An isoleucine just ahead of a glycine-rich tail is the landmark of this site on a MoaD/ThiS family protein from Anaerolinea thermolimosa. The binder is an antibody Fv, with its heavy and light chains each numbered sequentially. All structures are computed, and every effect on binding is a judgment drawn from a model's assessment of the interface, with nothing measured.

Target: MRNWDEARSLTGLSCLITMVSIMEINLYATLRSLVGQKKLELAWQPDLTLRGLLTRLTESYPSLQGKILDGDGSIVSHVRVFVNGRDAVFLPEGLDAQIAPGDKIDIFPPIGGGE

Starting design: VH: QVQLVQSGAEVKKPGSSVKVSCKASGGSSDYLGISWVRQAPGQGLEWMGWIIISLGIINYAQKFQGRVIITADESSNTAYMELNSLKSEDTAVYYCAKQLDPDDDDDDFSWYVVLLIWGQGTMVTVSS VL: DIVLTQTPLSLPVSLGDQASISCRSSQSLLLSDGTNSLHWYLQKPGQSPKLLIYKASSRASGVPDRFSGSGSGTDFTLKISRVEAEDLGVYFCSQVSGDYVFTFGAGTKLELK

Structure prediction before any mutation:
Amino acid sequence: MRNWDEARSLTGLSCLITMVSIMEINLYATLRSLVGQKKLELAWQPDLTLRGLLTRLTESYPSLQGKILDGDGSIVSHVRVFVNGRDAVFLPEGLDAQIAPGDKIDIFPPIGGGE
Amino acid sequence: QVQLVQSGAEVKKPGSSVKVSCKASGGSSDYLGISWVRQAPGQGLEWMGWIIISLGIINYAQKFQGRVIITADESSNTAYMELNSLKSEDTAVYYCAKQLDPDDDDDDFSWYVVLLIWGQGTMVTVSS
Amino acid sequence: DIVLTQTPLSLPVSLGDQASISCRSSQSLLLSDGTNSLHWYLQKPGQSPKLLIYKASSRASGVPDRFSGSGSGTDFTLKISRVEAEDLGVYFCSQVSGDYVFTFGAGTKLELK
């Protein structure tokens, strides 16, 4: 259980406690129906990559398996992933791009690709 | 009904930049998907990219990646297209157009389907 | 990118003729929901383009029923059952791919003989 208040009450050990940042990932269109929510939450961690983020999402939400990443770990054809409003395809590091805790993630299914 | 009003015609020298504005008025929508399309004299239509104003999400046509900058001011419902390093081949009418799915309500992403409402066009002439 | 090939590029007609314009796509435009992501626009002289037909066969609001669209997958047709003077101009087919990339055909100019 993610208890920020309990973690903060241990101030005498603050140098040993890492602050947990919660990322919000926005889903659109039929992806919302697959999970039943518009926003998903994921704990950020150091060295988190876009691939790592997407992998953890599909592990945490089984209805997304095969809908965002394909079997070889690439983004499924015509699914669009935006990092801070920029298409992941045009990021210099692609799926290896490092994700900061404040980054805005938006995920779109294919046009007309609703189930 | 939404109207798109664009900034006026411009004459530019090669190597300079142009920034064309597109203001949406006369309706309400939480999501304004605006595409930029150009047409050289006597030629066909060429899509340049789009922006979703309220979300700040941008998609560029590969041909224009690195030369075009599409931005928006959400408070004024205005999209902007800036084209850098102008050449004579960039002489064209530049249109903005609102993306919409005619079969959908105003709040769904399925409205990426067509370019339904077009601005009046902005003539950009690049000459020495 | 998906390439749209229009034929003919110029279509001379007399008023009252039936006109037929073809658009072929380099890839299927049939989406998983059963619709085709193929659309038709008319650009009259001196005007911005206007939507005529969307999703291959649906007429946009205010478009006369003499305009009809048909086809699926890669082959699409726009027909005008009885050409009127106000129909003259350039017809473009357009698609939006599942990755939200728009492309246009080169256009077909409908003009008087």
């Amino acid at each position: 259980m993610r208890n920020w208040d309990e973690a903060r009450s241990l101030t005498g050990l603050s140098c040993l406690i890492t602050m947990v940042s919660i990322m919000e990932i926005n889903l659109y269109a039929t992806l919302r129906s697959l999970v039943g929510q518009k926003k998903l939450e994921l704990a950020w961690q150091p060295d988190l990559t876009l691939r790592g983020l997407l992998t953890r999402l599909t592990e945490s939400y089984p209805s997304l398996q095969g809908k965002i990443l394909d079997g070889d770990g690439s983004i499924v054809s015509h699914v669009r992933v935006f990092v801070n409003g920029r298409d992941a395809v045009f990021l210099p590091e692609g799926l290896d791009a490092q994700i900061a805790p404040g980054d805005k993630i938006d995920i779109f299914p294919p046009i007309g690709g609703g189930e | 009904q939404v109207q798109l009003v664009q900034s006026g015609a411009e004459v530019k020298k090669p190597g300079s930049s142009v920034k064309v504005s597109c203001k949406a008025s006369g309706g309400s929508s939480d999501y304004l998907g605006i595409s930029w399309v150009r047409q050289a004299p006597g030629q066909g239509l060429e899509w340049m990219g789009w922006i979703i104003i309220s979300l700040g999400i941008i998609n560029y046509a590969q041909k224009f990646q690195g030369r075009v900058i599409i931005t928006a001011d959400e408070s004024s419902n205005t999209a902007y297209m800036e084209l850098n390093s102008l050449k004579s081949e960039d002489t064209a009418v530049y249109y903005c157009a609102k993306q919409l799915d005619p079969d959908d309500d105003d709040d769904d992403f399925s409205w990426y389907v067509v370019l339904l409402i077009w601005g009046q066009g902005t003539m950009v002439t690049v000459s020495s | 990118d998906i390439v749209l090939t229009q034929t003919p590029l110029s279509l001379p007609v007399s008023l009252g003729d039936q006109a037929s314009i073809s658009c072929r796509s380099s890839q299927s435009l049939l989406l998983s929901d059963g619709t085709n992501s193929l659309h038709w626009y008319l650009q009259k002289p001196g005007q911005s383009p206007k939507l005529l037909i969307y999703k291959a066969s649906s007429r946009a609001s205010g478009v006369p029923d003499r305009f009809s669209g048909s086809g699926s997958g890669t082959d699409f047709t726009l027909k005008i059952s009885r050409v009127e003077a106000e129909d003259l101009g350039v017809y473009f087919c357009s698609q939006v791919s599942g990755d939200y990339v728009f492309t246009f055909g080169a256009g077909t100019k409908l003009e008087l003989k």

Round 1 combines heavy I58T/F109Y with light D99N/Y100F. Heavy Ile58 makes a backbone hydrogen bond with target Gly85, and heavy Phe109 rests on target Tyr28 and Phe108. Light Asp99 holds target Arg80, while light Tyr100 lies against target Arg80, Phe108 and Ile111 and hydrogen-bonds to the Pro109 backbone. The set is predicted to be damaging, and the model cannot place the variant reliably. Losing the tyrosine hydroxyl may matter, but no swap can be singled out.

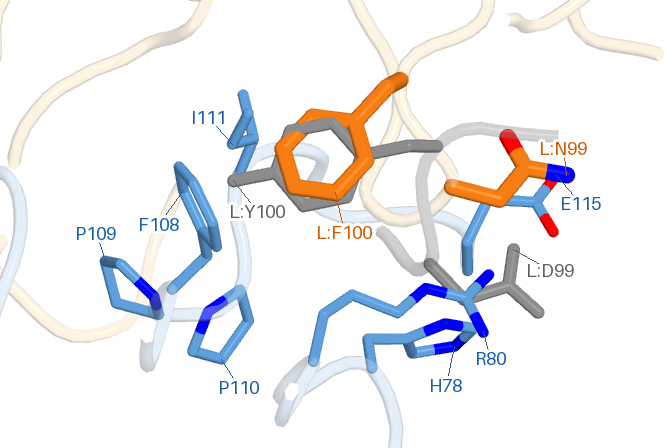
Light Y100F and D99N near target Arg80, Phe108, Pro109 and Ile111, with old side chains gray, new ones orange and target residues blue. In every panel, a dashed line is a polar contact in that particular model; the description keeps to bonds found in a majority of the models.

Round 2, again from the start, pairs heavy W111V with light G98S. The tryptophan has no lasting contact, and the glycine grazes target His78, Pro110 and Ile111. These swaps are predicted to stabilize the complex and are kept. Heavy Val111 makes no steady contact either, but light Ser98 hydrogen-bonds to target His78 and pairs backbones with Ile111. Elsewhere, heavy Asp108 gains a salt bridge with target Lys38. Serine may help by steadying CDR-L3 against the tail.

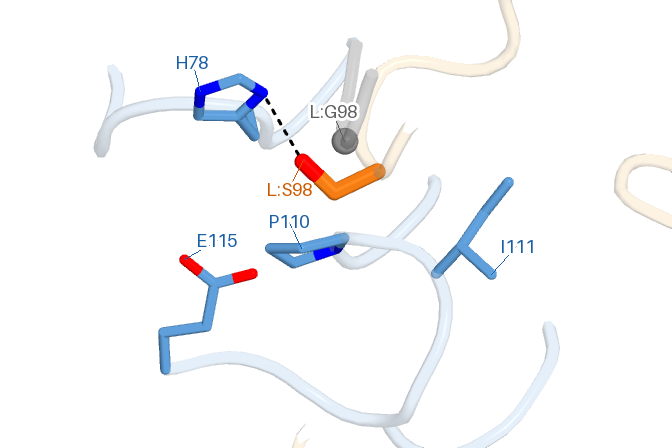
Light G98S beside target His78, Pro110 and Ile111.

Round 3 brings heavy G56E/S110V. Gly56 in CDR-H2 just brushes target Gly85, and Ser110 in CDR-H3 has no regular partner. The pair is predicted to be advantageous and carries forward. Heavy Glu56 stays peripheral, whereas Val110 settles on target Tyr28 and Phe108. Covering these aromatic rings with a nonpolar side chain is a plausible source of the gain.

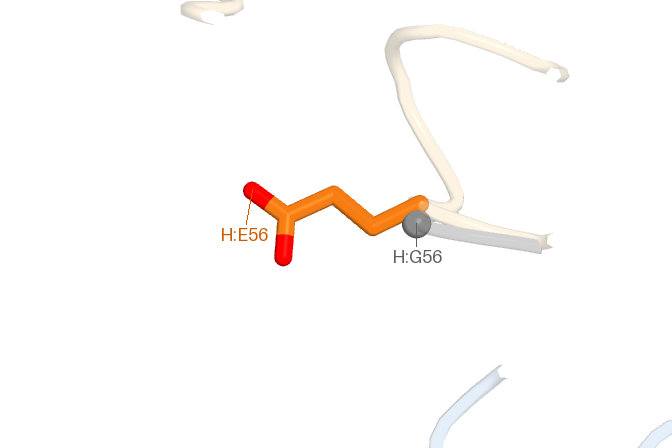
Heavy G56E, with no target residue near enough to be drawn.

In round 4, heavy Y31K accompanies light V101Y. The heavy tyrosine skims target Arg32, and the light valine has no stable contact. The result is predicted to be advantageous, and both swaps stay. Heavy Lys31 finds no partner, but light Tyr101 leans on target Arg80. An aromatic ring suits arginine's flat, charged end, which could explain the improvement.

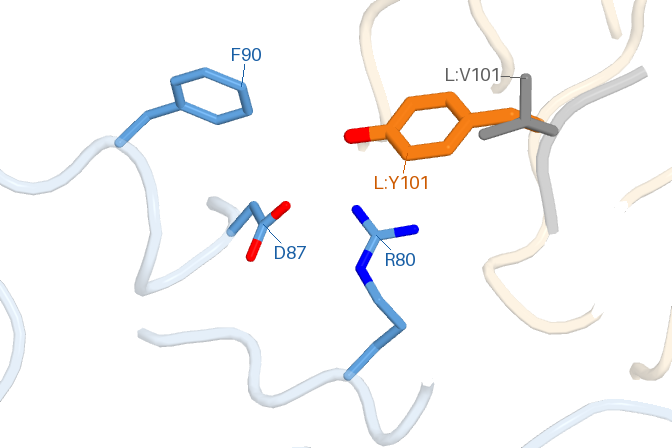
Light V101Y near target Arg80, Asp87 and Phe90.

Round 5 tries heavy L55D/V110L. Leu55 lies on target Tyr28 and bonds through its backbone to Lys104, while Val110 covers target Tyr28 and Phe108. The pair is predicted to be tolerated, without a gain, so it is dropped. Heavy Asp55 adds a salt bridge with target Lys104, Leu110 loses its hold, and heavy Ile57 now reaches target Tyr28. The new contacts may offset the lost ones.

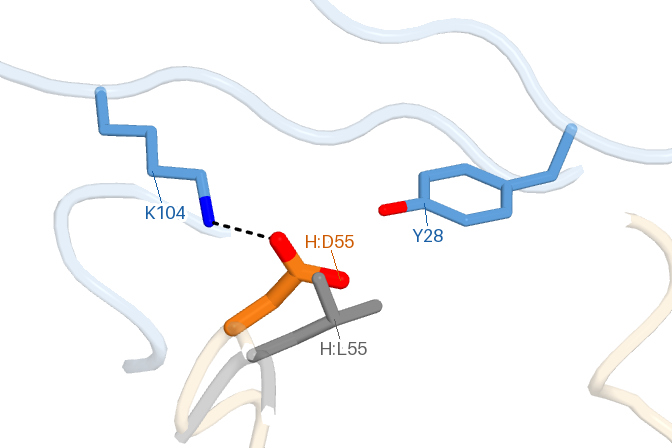
Heavy L55D beside target Tyr28 and Lys104.

Round 6 makes heavy I58V/V110T, changing the backbone partner of target Gly85 and the valine on target Tyr28 and Phe108. Predicted stability is essentially unchanged, and the best design so far stands. Heavy Val58 keeps the backbone bond and touches target Arg86, while Thr110 has no consistent contact. The valine's packing at heavy 110 therefore appears dispensable.

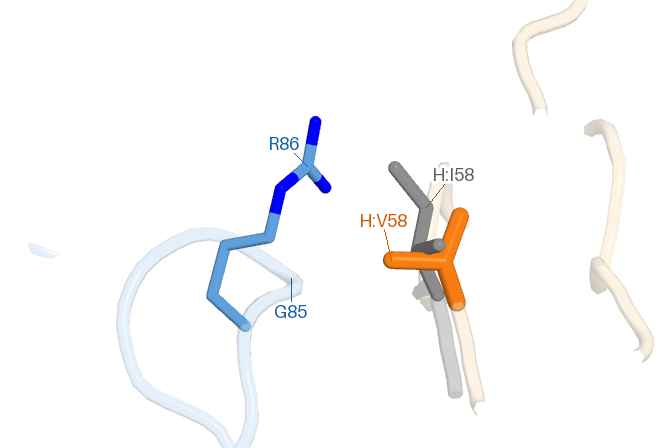
Heavy I58V next to target Gly85 and Arg86.

Round 7 joins heavy E56R/D108N to light S32G/Y100L. Heavy Glu56 is at the edge of target Gly85, and heavy Asp108 now forms a salt bridge with target Arg32. Light Ser32 bonds to the backbone of target Gly112 and Gly114, and light Tyr100 spans target Arg80, Phe108, Pro109 and Ile111. The combination is predicted to destabilize the complex severely and is discarded. Heavy Arg56 remains marginal, and Asn108 merely rests on target Ala29. Light Gly32 loses the serine's bonds, Leu100 retains only target Ile111, and Ser98 loses its backbone pairing. A weakened grip on the tail probably contributes.

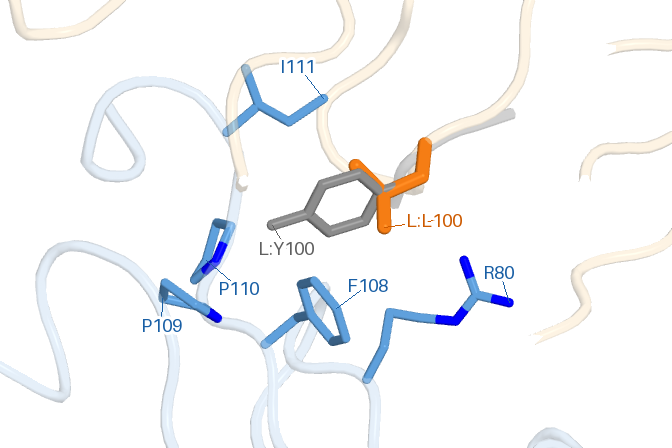
Light Y100L among target Arg80, Phe108, Pro109 and Ile111.

Round 8 takes heavy D108N with light Y100D, again replacing the partner of target Arg32 and the tyrosine between target Arg80 and Ile111. This is predicted to be highly damaging, and no trustworthy arrangement emerges. Aspartate is probably too short and polar to replace a ring lying on nonpolar residues, though the heavy swap may share the blame.

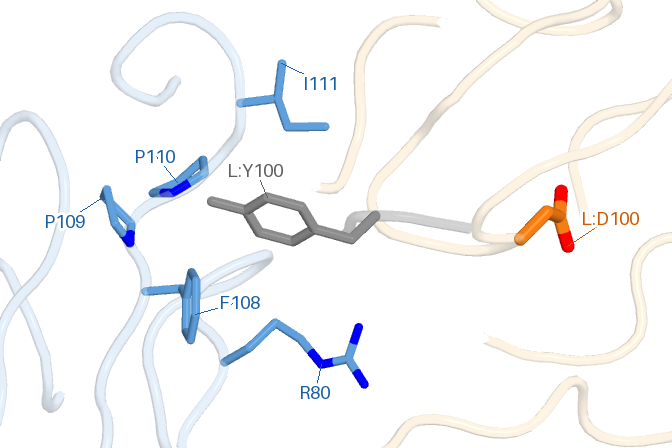
Light Y100D laid onto the earlier design's pose, near target Arg80, Phe108, Pro109 and Ile111.

Round 9 introduces heavy E56N/I58R/L100E and light S32H. Heavy Glu56 skims target Gly85, Ile58 bonds to its backbone, and Leu100 has no steady contact. Light Ser32 bonds to target Gly112 and Gly114. Together the swaps are predicted to stabilize the complex, giving a new best design so far. Heavy Asn56 and Glu100 touch little or nothing, while Arg58 keeps the backbone bond and also lies on target Gly85. Light His32 rests along target Gly114 and Glu115, bonding to the latter's backbone. The larger side chains may help by covering backbone that glycines leave exposed.

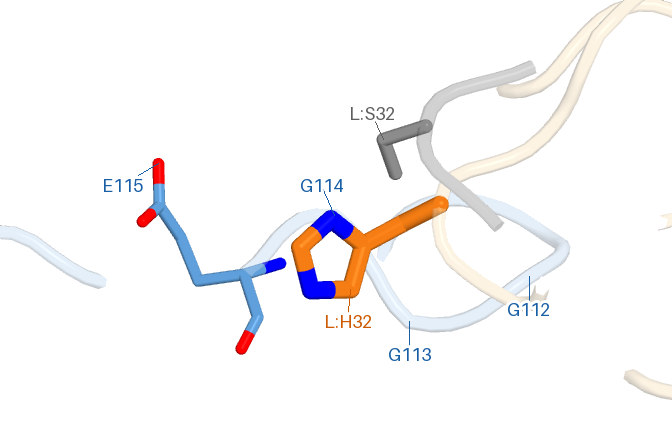
Light S32H along target Gly112, Gly113, Gly114 and Glu115.

Round 10 swaps heavy L55T and light Y101D, where the leucine meets target Tyr28 and Lys104 and the tyrosine meets target Arg80. The prediction is that they destabilize the complex, so neither is kept. Heavy Thr55 scarcely reaches target Tyr28, and light Asp101 hardly touches Arg80 despite its opposite charge. The hydrogen bond to target His78 passes from light Ser98 to Asp99. Lost packing is the likely cost.

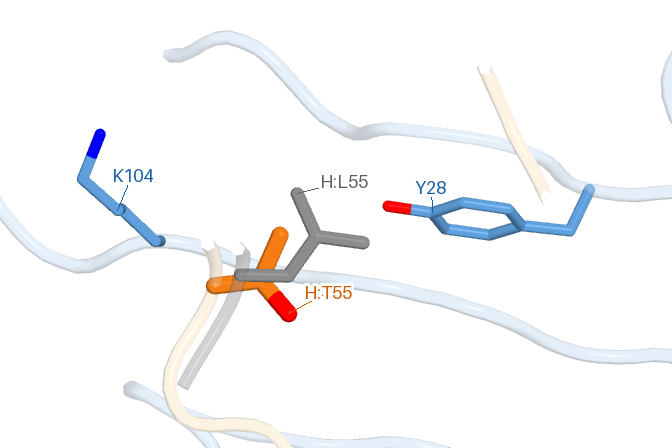
Heavy L55T near target Tyr28 and Lys104.

Round 11 combines heavy I57L with light Y101D. The isoleucine sits on target Phe82, Asp106 and Phe108, and the tyrosine on target Arg80. This variant is predicted to be very damaging and is set aside. Heavy Leu57 keeps those neighbors and adds target Gly85, while light Asp101 again falls short of Arg80. The shared swap points to the loss of light Tyr101, although leucine's different branching may deepen the drop.

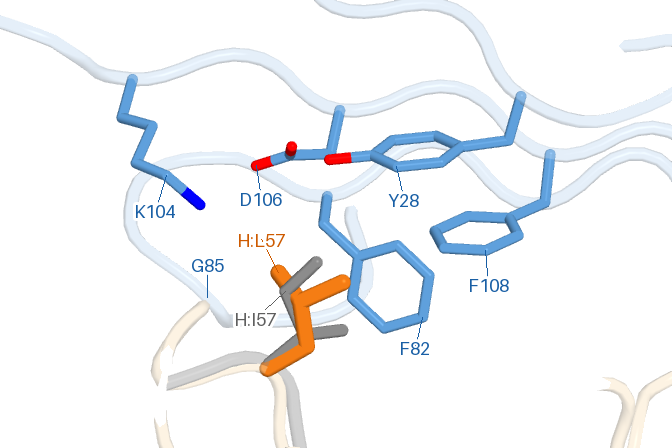
Heavy I57L facing target Phe82, Gly85, Asp106 and Phe108.

Round 12 pairs heavy I57V, on that same patch, with light S98M, whose serine bonds to target His78 and the Ile111 backbone. The pair is predicted to be advantageous and is adopted. Heavy Val57 keeps the isoleucine's partners. Light Met98 gives up the bond to target His78 but still rests against it and pairs with Ile111. Heavy Asp108 adds a backbone bond to target Arg32. These contacts do not clearly explain the gain, but they suggest the serine hydroxyl is unnecessary.

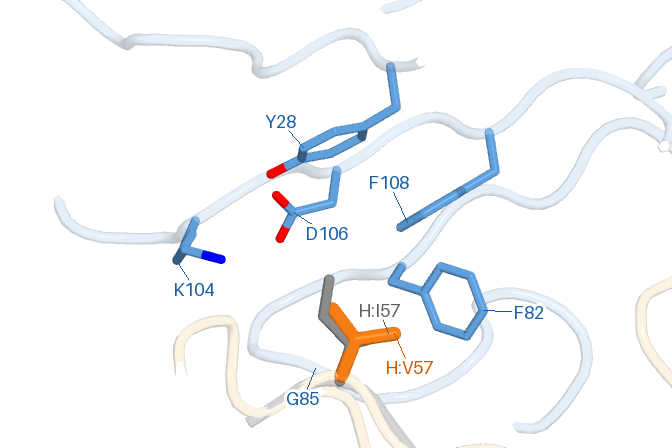
Heavy I57V against target Phe82, Asp106 and Phe108.

Round 13 tests heavy F109M with light H32K. The phenylalanine now sits on target Ala29, and the histidine runs along target Gly113, Gly114 and Glu115. Both swaps together are predicted to be tolerated but bring no benefit, and are not retained. Heavy Met109 has no settled contact, while light Lys32 covers the same stretch of tail. Reach may matter more there than a ring.

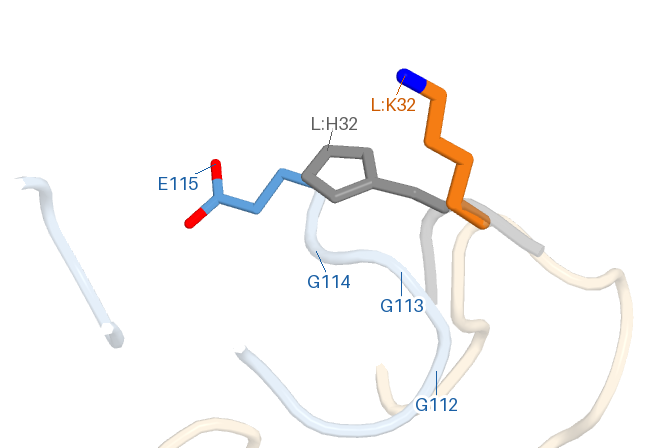
Light H32K along target Gly113, Gly114 and Glu115.

Round 14 makes heavy L55Q/D108Q. Leu55 contacts target Tyr28 and Lys104, and Asp108 bridges to target Arg32 and lies against Lys38. The predicted effect is neutral, leaving the best design so far in place. Heavy Gln55 keeps the backbone bond and adds a hydrogen bond to target Asn26, while Gln108 only brushes its neighbors. The salt bridge thus looks expendable, which shifts suspicion for rounds 7 and 8 toward light position 100.

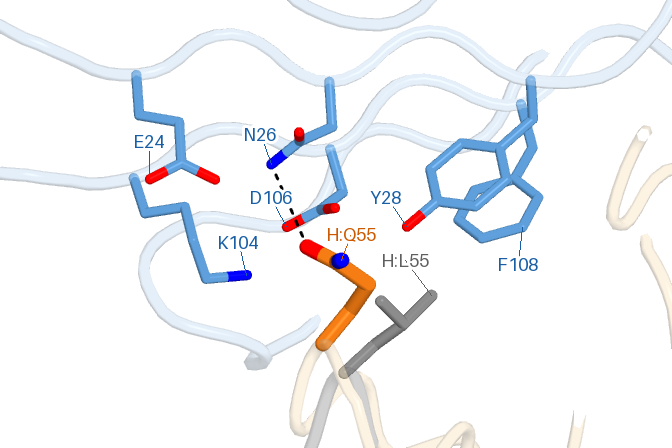
Heavy L55Q near target Asn26, Tyr28 and Lys104.

Round 15 applies light H32S/M98D to the histidine along the target's tail and the methionine at target His78 and Ile111. The outcome is predicted to be damaging. Light Ser32 bonds to target Gly112 and touches Glu115, and Asp98 keeps the methionine's contacts, but light Asp33 loses its backbone pairing with target Gly112. Thinner coverage of the tail, or an acid near target Glu115, could be responsible.

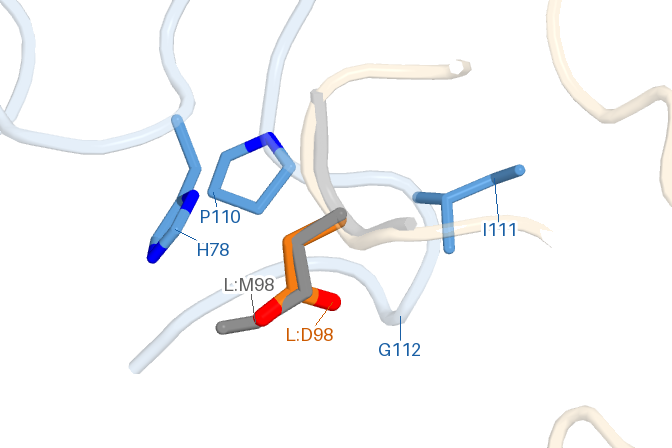
Light M98D beside target His78, Pro110, Ile111 and Gly112.

The best design overall comes from round 12, with a confidently modelled interface and predicted binding far better than at the start. It carries heavy Y31K/G56N/I57V/I58R/L100E/S110V/W111V and light S32H/G98M/V101Y.

Final design: VH: QVQLVQSGAEVKKPGSSVKVSCKASGGSSDKLGISWVRQAPGQGLEWMGWIIISLNVRNYAQKFQGRVIITADESSNTAYMELNSLKSEDTAVYYCAKQEDPDDDDDDFVVYVVLLIWGQGTMVTVSS VL: DIVLTQTPLSLPVSLGDQASISCRSSQSLLLHDGTNSLHWYLQKPGQSPKLLIYKASSRASGVPDRFSGSGSGTDFTLKISRVEAEDLGVYFCSQVSMDYYFTFGAGTKLELK

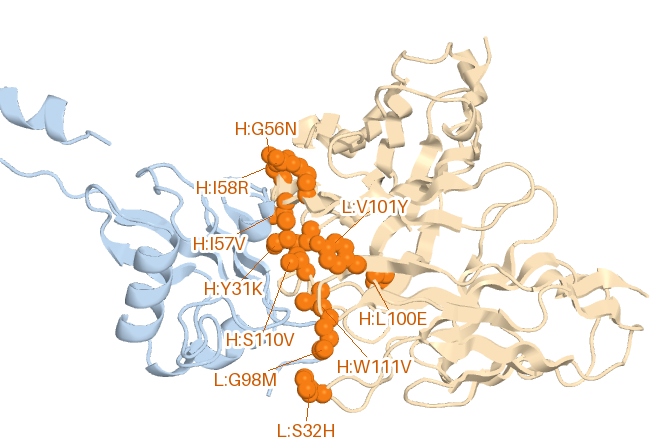
The whole final complex, with the target pale blue, the binder pale orange and side chains that differ from the start as orange spheres.

The predictions favor a binder that grips target Arg80, Phe108 and Ile111 and follows the tail beyond them. Tyrosines at light 100 and 101 appear central, the first spanning these residues and bonding to target Pro109, the second lying on Arg80. Light 98 suits serine or methionine, with its backbone paired to target Ile111, and light 32 suits a side chain with reach, such as histidine or lysine. Heavy 57 favors a beta-branched, nonpolar residue over target Phe82 and Phe108, while heavy 58 bonds through its backbone and accepts varied side chains. Heavy 55 and 108 to 110 are more forgiving.

The predictions argue against replacing either tyrosine, particularly with aspartate, and against loosening the backbone bonds to the tail. Since the swaps always came in groups, each of these preferences remains an inference.